Side-chain variants of a minibinder against a Dehalococcoidales AIG2-like protein

The target was a gamma-glutamylcyclotransferase AIG2-like domain-containing protein from Dehalococcoidales, or possibly one domain of it, with this sequence: MLYFAYGQTLSRKQMKEICPDAAPKQSAALANYKLVFLGYSRKWHGALASIKPSRGDRAKGGLYEISESGLRKLDAHEEFPANSERIKVNVHDDDGNMLEAFTHTRRRSDDEGKPSAEYLAVIQQAYHEWGLI

The starting design was a helical minibinder of 63 residues: GPSREELAAELRRLIREARELGMSGEDYRYLFFLKEIIPSIPVDEVEEMVEELRRIVEEARRR

Modelled complex:
Amino acid sequence: MLYFAYGQTLSRKQMKEICPDAAPKQSAALANYKLVFLGYSRKWHGALASIKPSRGDRAKGGLYEISESGLRKLDAHEEFPANSERIKVNVHDDDGNMLEAFTHTRRRSDDEGKPSAEYLAVIQQAYHEWGLI
Amino acid sequence: GPSREELAAELRRLIREARELGMSGEDYRYLFFLKEIIPSIPVDEVEEMVEELRRIVEEARRR
């Protein structure tokens, strides 16, 4: 099954620690969603990446191939169902192919907040690794 | 304070100047990363980041 990563799990180093058998595939984008930063993480000292519906926007990310056991590890990492939602989304790769993938979002009721510089540096490096910048 | 749109316009100007100066490496990549995430972070945080990048580009220009 496919998993759409856009935040911490977009980092291949971080994903390997969370879900060791996840296999990186291609970059993709989720239309009509936008990247936001919500809530607060004691680990990262700031808000965490999420996505929300937003007409005309897109959220950039990458696709991993994962197993059912991999999805359970990502559920645990994302604190699903207590603090996150798992959804299916249709993403588009650079060739325009539409692919169905799982992803996680933070709860919509969480307040917007400031991501830490450390957290942003992880995502920035991941964007570079996937050719998103 | 400046709007998100004004900060985005300033960032595009800084990217153009950085390219003309031949900047490369992490600072140059950070300009493009901020451009991608500018709609996603609180506007006062964007302002601080753009100000820091302005100083970096200005220093490169003086060399």

The site on the target combined a helix bearing L120, I123, Q124, Y127 and H128, strands bearing K34 to F37 and K60, and loop segments at G113 to P115 and L132 to I133. The binder's second helix laid R29, Y30, F33 and I37 against the target helix and reached the strands with E36, P39 and S40. Its next loop and third helix lay beside target K114 and P115.

All structures and binding effects described here were computed, and none was measured. Each mutant was compared with the baseline, meaning the best design up to that point, and all edits were in the binder.

The first mutant, S40L, altered the end of the second helix, where the serine hydrogen-bonded to the backbone of target L35 and rested against target L35 and F37. The edit was predicted to impair binding severely. The mutant could not be placed reliably on the target, leaving its contacts unknown. Leucine is much larger than serine and has no hydroxyl, so it probably crowded a close approach to the strand while giving up a polar contact.

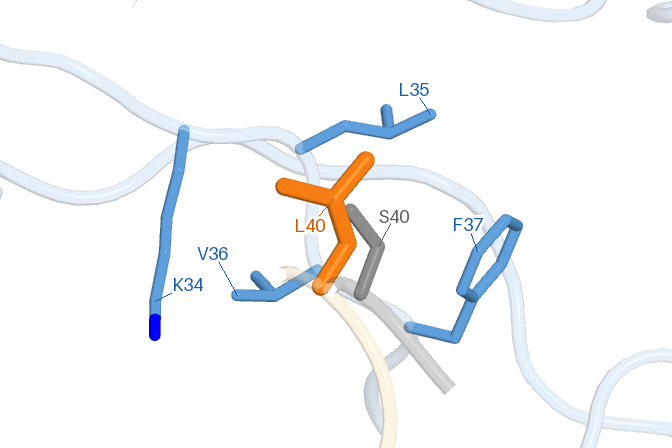
S40L is shown beside target K34, L35, V36 and F37, with the old side chain in gray, the new one in orange and the target's residues in blue. Here and below, any dashes link polar atoms that lie close in one sampled model; the discussion ignores those that don't recur across predictions.

Y30L/F33Y changed two aromatic residues facing the target helix. Binder Y30 had leaned on target Q124, while binder F33 sat among target L120, I123, Q124 and Y127. This mutant came out far behind in the prediction, and no dependable bound arrangement emerged. A hydroxyl added at position 33 may have been costly to bury in a largely nonpolar patch, although the loss of the ring at position 30 could also have contributed.

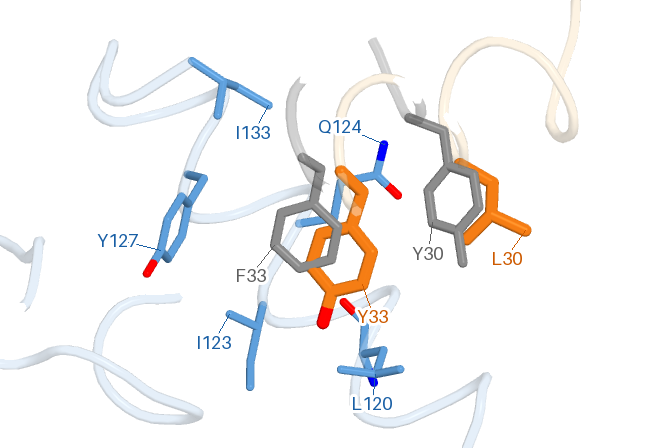
The Y30L/F33Y edits are shown with target L120, I123, Q124, Y127 and I133.

In R29T/P42F, threonine replaced an arginine that lay against target H128, and phenylalanine replaced a loop proline that only grazed target G113. Predicted binding fell steeply. The position of the binder became uncertain, and the two effects could not be separated. Threonine may have been too short to reach the histidine, and removing proline may have loosened the loop leading into the third helix.

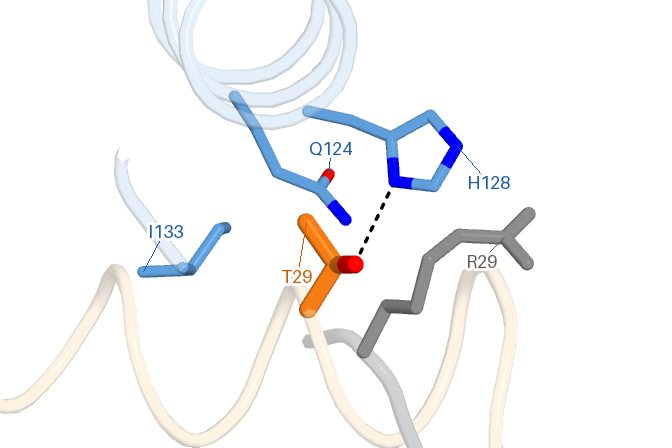
R29T is shown near target Q124, H128 and I133.

S40V returned to the serine that touched target F37 and bonded to the backbone of target L35. Valine came out behind in the prediction, by a smaller margin than leucine, and again gave no trustworthy model of the complex. Both replacements were bulkier than serine and nonpolar, which suggested that this position needed small size, a hydroxyl or both.

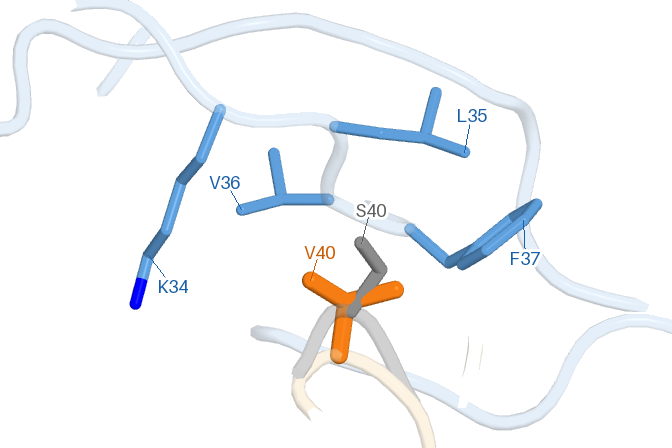
S40V is shown against target K34, L35, V36 and F37.

E36R reversed the charge of a glutamate that lay alongside target K60 and formed a salt bridge with it. The reversal was predicted to impair binding greatly. Although the new contacts could not be established, electrostatics offered a likely reason: an attractive pair had been exchanged for two positive side chains in the same neighborhood.

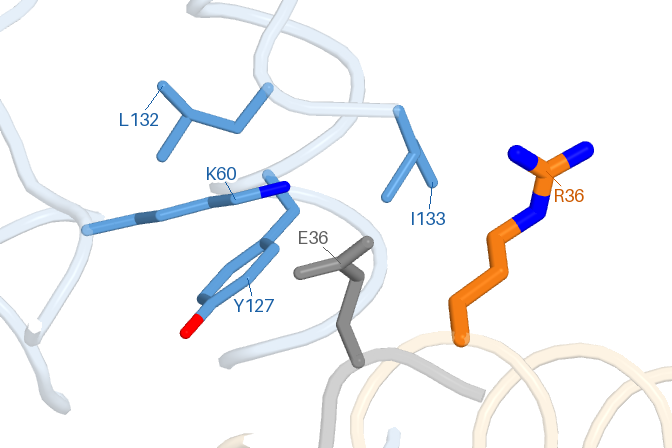
E36R is shown with target K60, Y127, L132 and I133.

F33V put a small branched residue in place of the ring seated among target L120, I123, Q124 and Y127. The prediction left this mutant far behind the baseline, without a well-defined binding mode. Valine is hydrophobic, but it probably could not span the surface that the ring had covered. Its branching close to the backbone also tends to suit helices poorly.

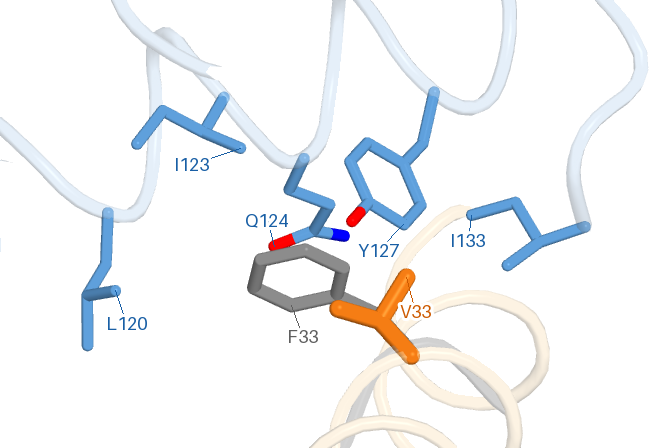
F33V, laid onto the earlier design's pose, is shown with target L120, I123, Q124, Y127 and I133.

F33W offered a larger ring to the same patch around target I123 and Y127. It too was predicted to impair binding heavily, and where the binder would sit was unclear. The indole may have been too broad for the space between the binder and target helices. The starting design remained the baseline.

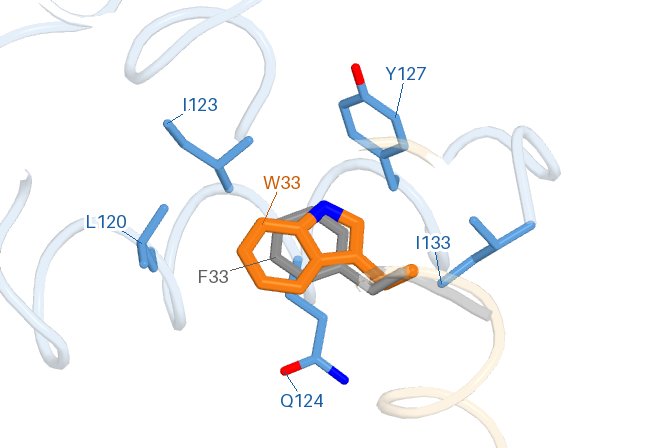
F33W is shown among target L120, I123, Q124, Y127 and I133.

P39G removed a proline near the end of the second helix, whose backbone formed a hydrogen bond with target K34. This mutant came out far ahead in the prediction and became the baseline. Glycine kept the hydrogen bond, and binder P42 now settled against target K114. Proline restricts the backbone and lacks the amide hydrogen used in helical bonding. Glycine plausibly let the helix end with less strain, helping the following loop to fit the target.

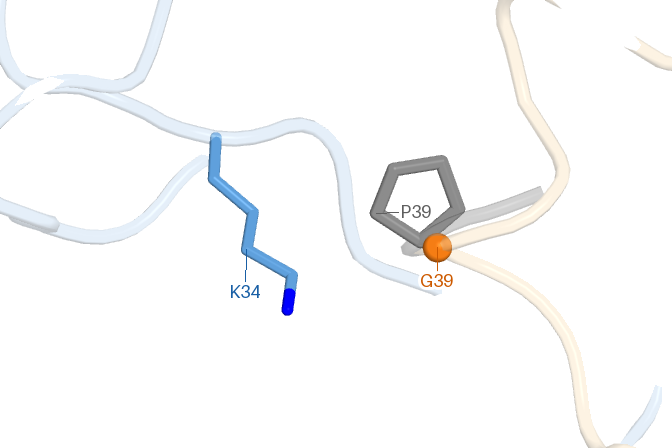
P39G is shown next to target K34.

With G39 in place, F33W was tried again, replacing the phenylalanine that contacted target L120, I123, Q124 and Y127. It was predicted to impair binding, though the deficit was smaller than before. This time the complex could be interpreted. Tryptophan kept the old partners and also reached target I133, but binder S40 lost its packing against target L35. The larger ring may have shifted the helix, extending one contact at the expense of the fit along the strand.

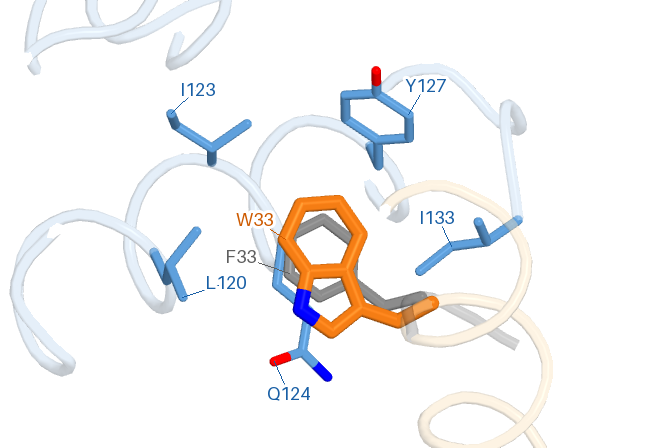
F33W is shown with target residues L120, I123, Q124, Y127 and I133.

G39E/D44Y changed the glycine bonded through its backbone to target K34, together with an aspartate in the third helix that had no lasting contact with the target. The pair fell far behind in the prediction. Binder E39 retained the backbone hydrogen bond, and binder Y44 merely brushed target K114, so the contacts did not explain the size of the loss. One possibility was that position 39 favored a backbone shape easy for glycine and difficult for both proline and glutamate, but the tyrosine could have shared the blame.

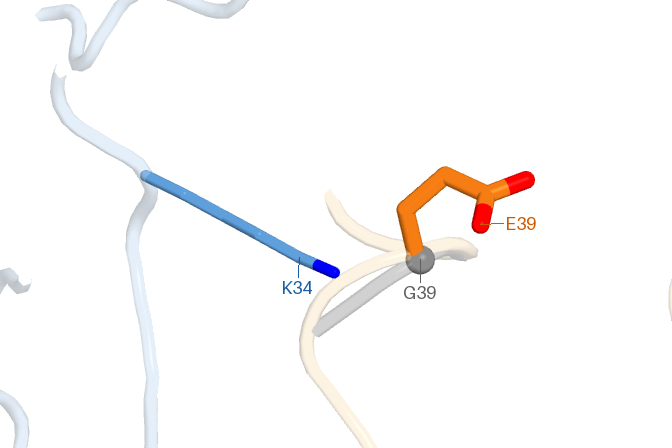
G39E is shown beside target K34.

R29S shortened the arginine resting on target H128, this time with no accompanying edit. The mutant came out behind in the prediction. Serine made only glancing contact with target Q124, H128 and I133. Elsewhere, binder Y30 moved against target Q124, while binder P42 lost its packing on target K114. The long arginine side chain probably supported this end of the interface in a way that a short polar one could not, a reading also consistent with the earlier threonine mutant.

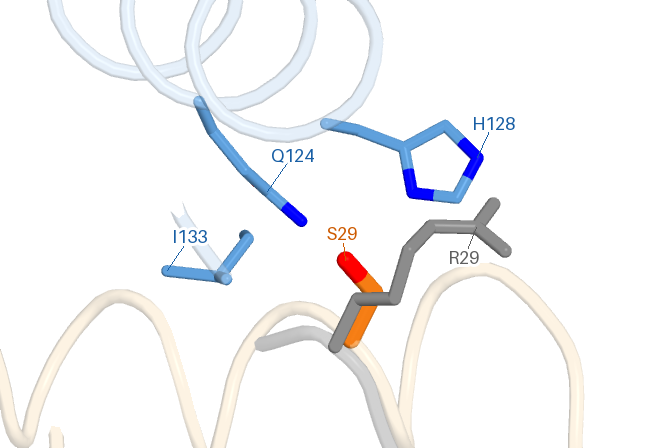
R29S is shown with target Q124, H128 and I133.

I37V trimmed a single carbon from the isoleucine that pressed against target L120. The edit was predicted to impair binding. Valine no longer packed against that leucine and only skimmed target L35 and Y127. Binder I41 gained contact with target L120 but gave up target P115. The extra carbon of isoleucine seemed to fill a space that neighboring residues could cover only by leaving their own partners.

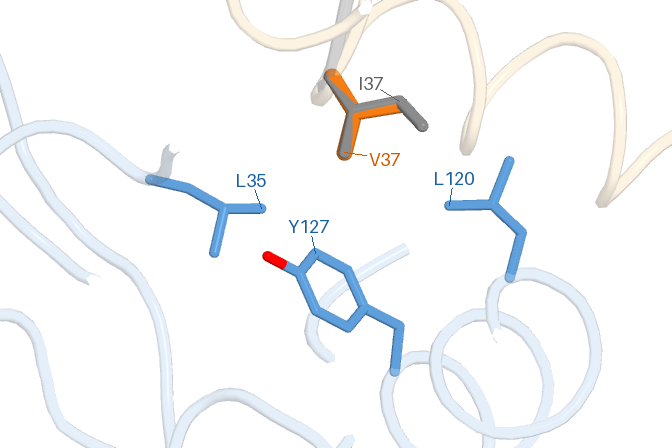
I37V is shown among target L35, L120 and Y127.

Y30H/F32L edited two residues flanking binder F33. In the baseline, binder Y30 was only in light contact with target Q124, and binder F32 lay against target I133. The combination was predicted to improve binding, and both edits were carried forward. Histidine packed more fully against the glutamine, while leucine preserved the contact with the isoleucine. A compact polar ring may have suited the glutamine, and leucine apparently supplied enough nonpolar surface at position 32. Neither edit was made alone, so the gain could be assigned only to the pair.

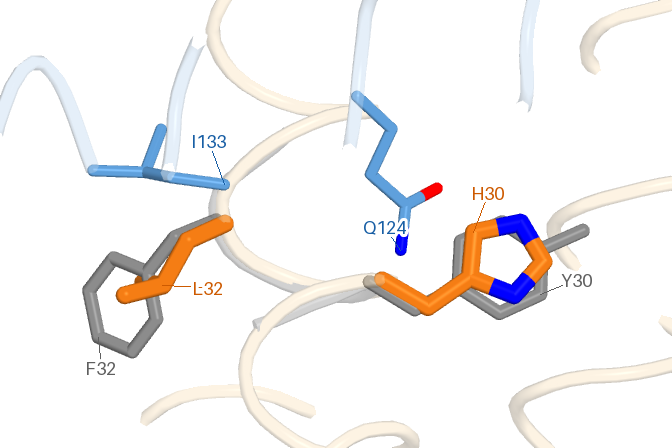
The Y30H/F32L edits are shown with target Q124 and I133.

E36L/I56R replaced the glutamate that formed the salt bridge with target K60 and by now also touched target Y127, along with a third-helix isoleucine away from the interface. The prediction placed this mutant behind the new baseline. Binder L36 packed against target K60, Y127 and I133 but could form no salt bridge, and binder R56 did not engage the target. Added nonpolar contact probably failed to repay the lost charge pair, although the arginine might also have disturbed the binder's own fold.

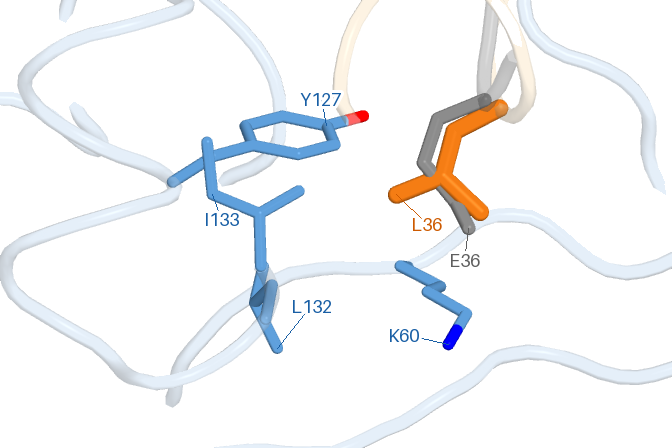
E36L is shown near target K60, Y127, L132 and I133.

E48M exchanged a third-helix glutamate, in marginal contact with target K114, for an uncharged, flexible side chain. The mutant came out about level in the prediction, and the edit was not kept. Methionine found no consistent partner on the target. In this baseline, the glutamate apparently contributed too little for its removal to matter.

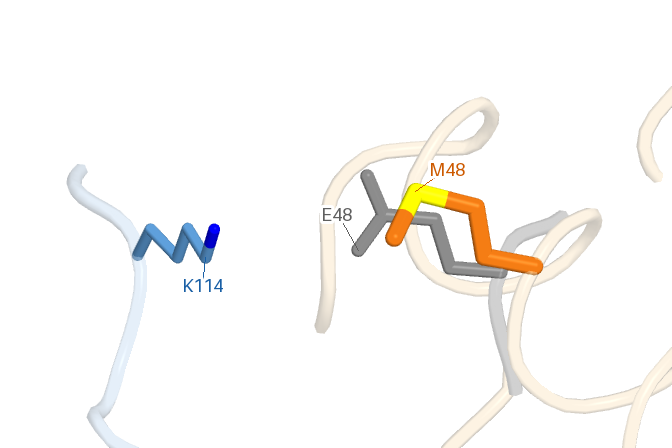
E48M is shown beside target K114.

E45Q converted the acid lying against target K114 into an amide of almost the same shape. It was predicted to improve binding and joined the baseline. Glutamine stayed against the lysine, packed against target P115 and formed a hydrogen bond to that proline's backbone. Farther along the helix, binder E48 gained a salt bridge with target K114, and binder M49 met target L120. Unlike a charged glutamate, glutamine can donate a hydrogen bond to a backbone carbonyl. That bond probably drew the third helix closer and gave binder E48 a role it had lacked.

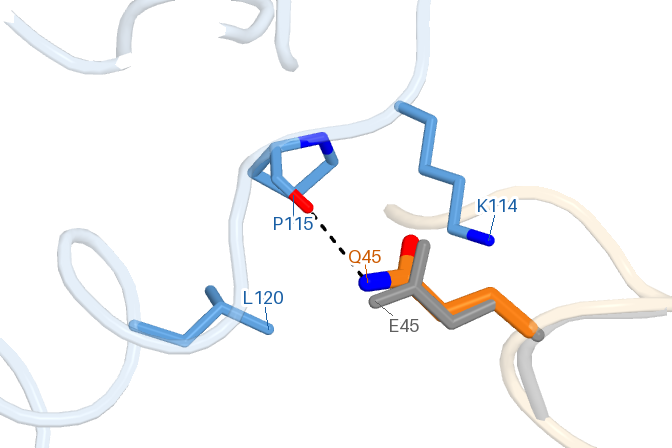
E45Q is shown with target K114, P115 and L120.

F33S placed a small polar residue where the phenyl ring still contacted target L120, I123, Q124 and Y127. The edit was predicted to impair binding drastically, and the mutant had no convincing placement on the target. Serine presumably left the hydrophobic center of the site uncovered, a loss that the gains elsewhere could not offset.

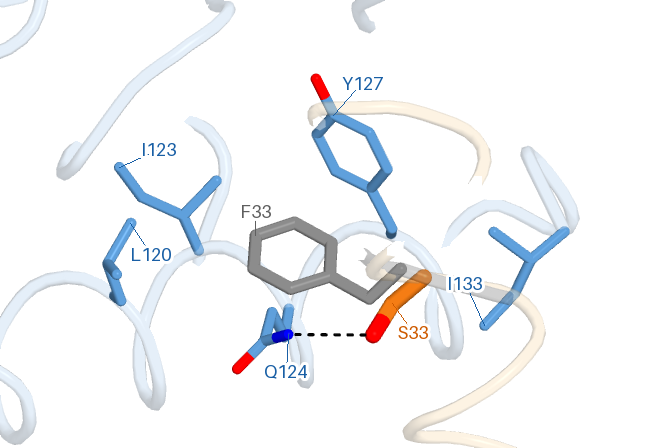
F33S is shown amid target L120, I123, Q124, Y127 and I133.

The best design of the series was Y30H/F32L/P39G/E45Q, which came out far ahead of the starting design in the prediction and had a confidently modelled interface. Its sequence was: GPSREELAAELRRLIREARELGMSGEDYRHLLFLKEIIGSIPVDQVEEMVEELRRIVEEARRR

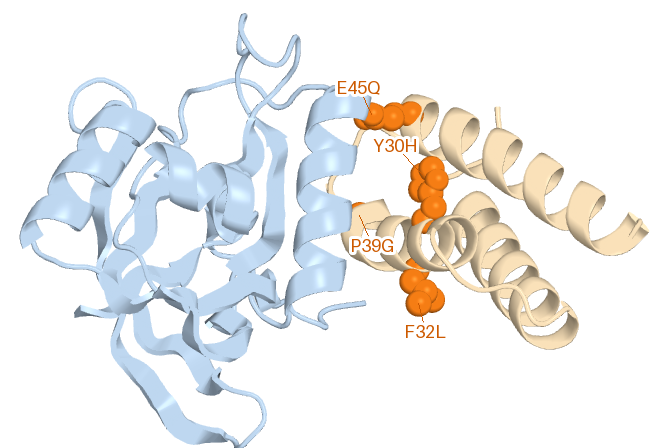
The whole final complex is shown with the target in pale blue, the binder in pale orange and the side chains that differ from the start as orange spheres.

The predictions favored a binder with a closely fitted hydrophobic center: phenylalanine at position 33 against target L120, I123, Q124 and Y127, and isoleucine at 37 against target L120. Around it, they favored a long arginine at 29 reaching target H128 and I133, and the combination of histidine at 30 and leucine at 32 against target Q124 and I133, respectively.

Toward the strands, the preferred binder residues were glutamate at 36 to pair with target K60, glycine at 39 with its backbone bonded to target K34, and serine at 40 to bond with the backbone of target L35. Binder I41 and P42 covered target F37 and the loop from G113 to P115. A hydrogen-bond donor, glutamine, was favored at 45 for the backbone of target P115, accompanied by binder E48 on target K114 and binder M49 on target L120.

The predictions weighed against smaller or larger side chains at binder position 33, shorter ones at 29 and 37, proline at 39, bulkier nonpolar residues at 40 and a positive charge at 36. Leucine at 36 and glutamate at 39 also appeared unfavorable, though each was seen only alongside a second edit.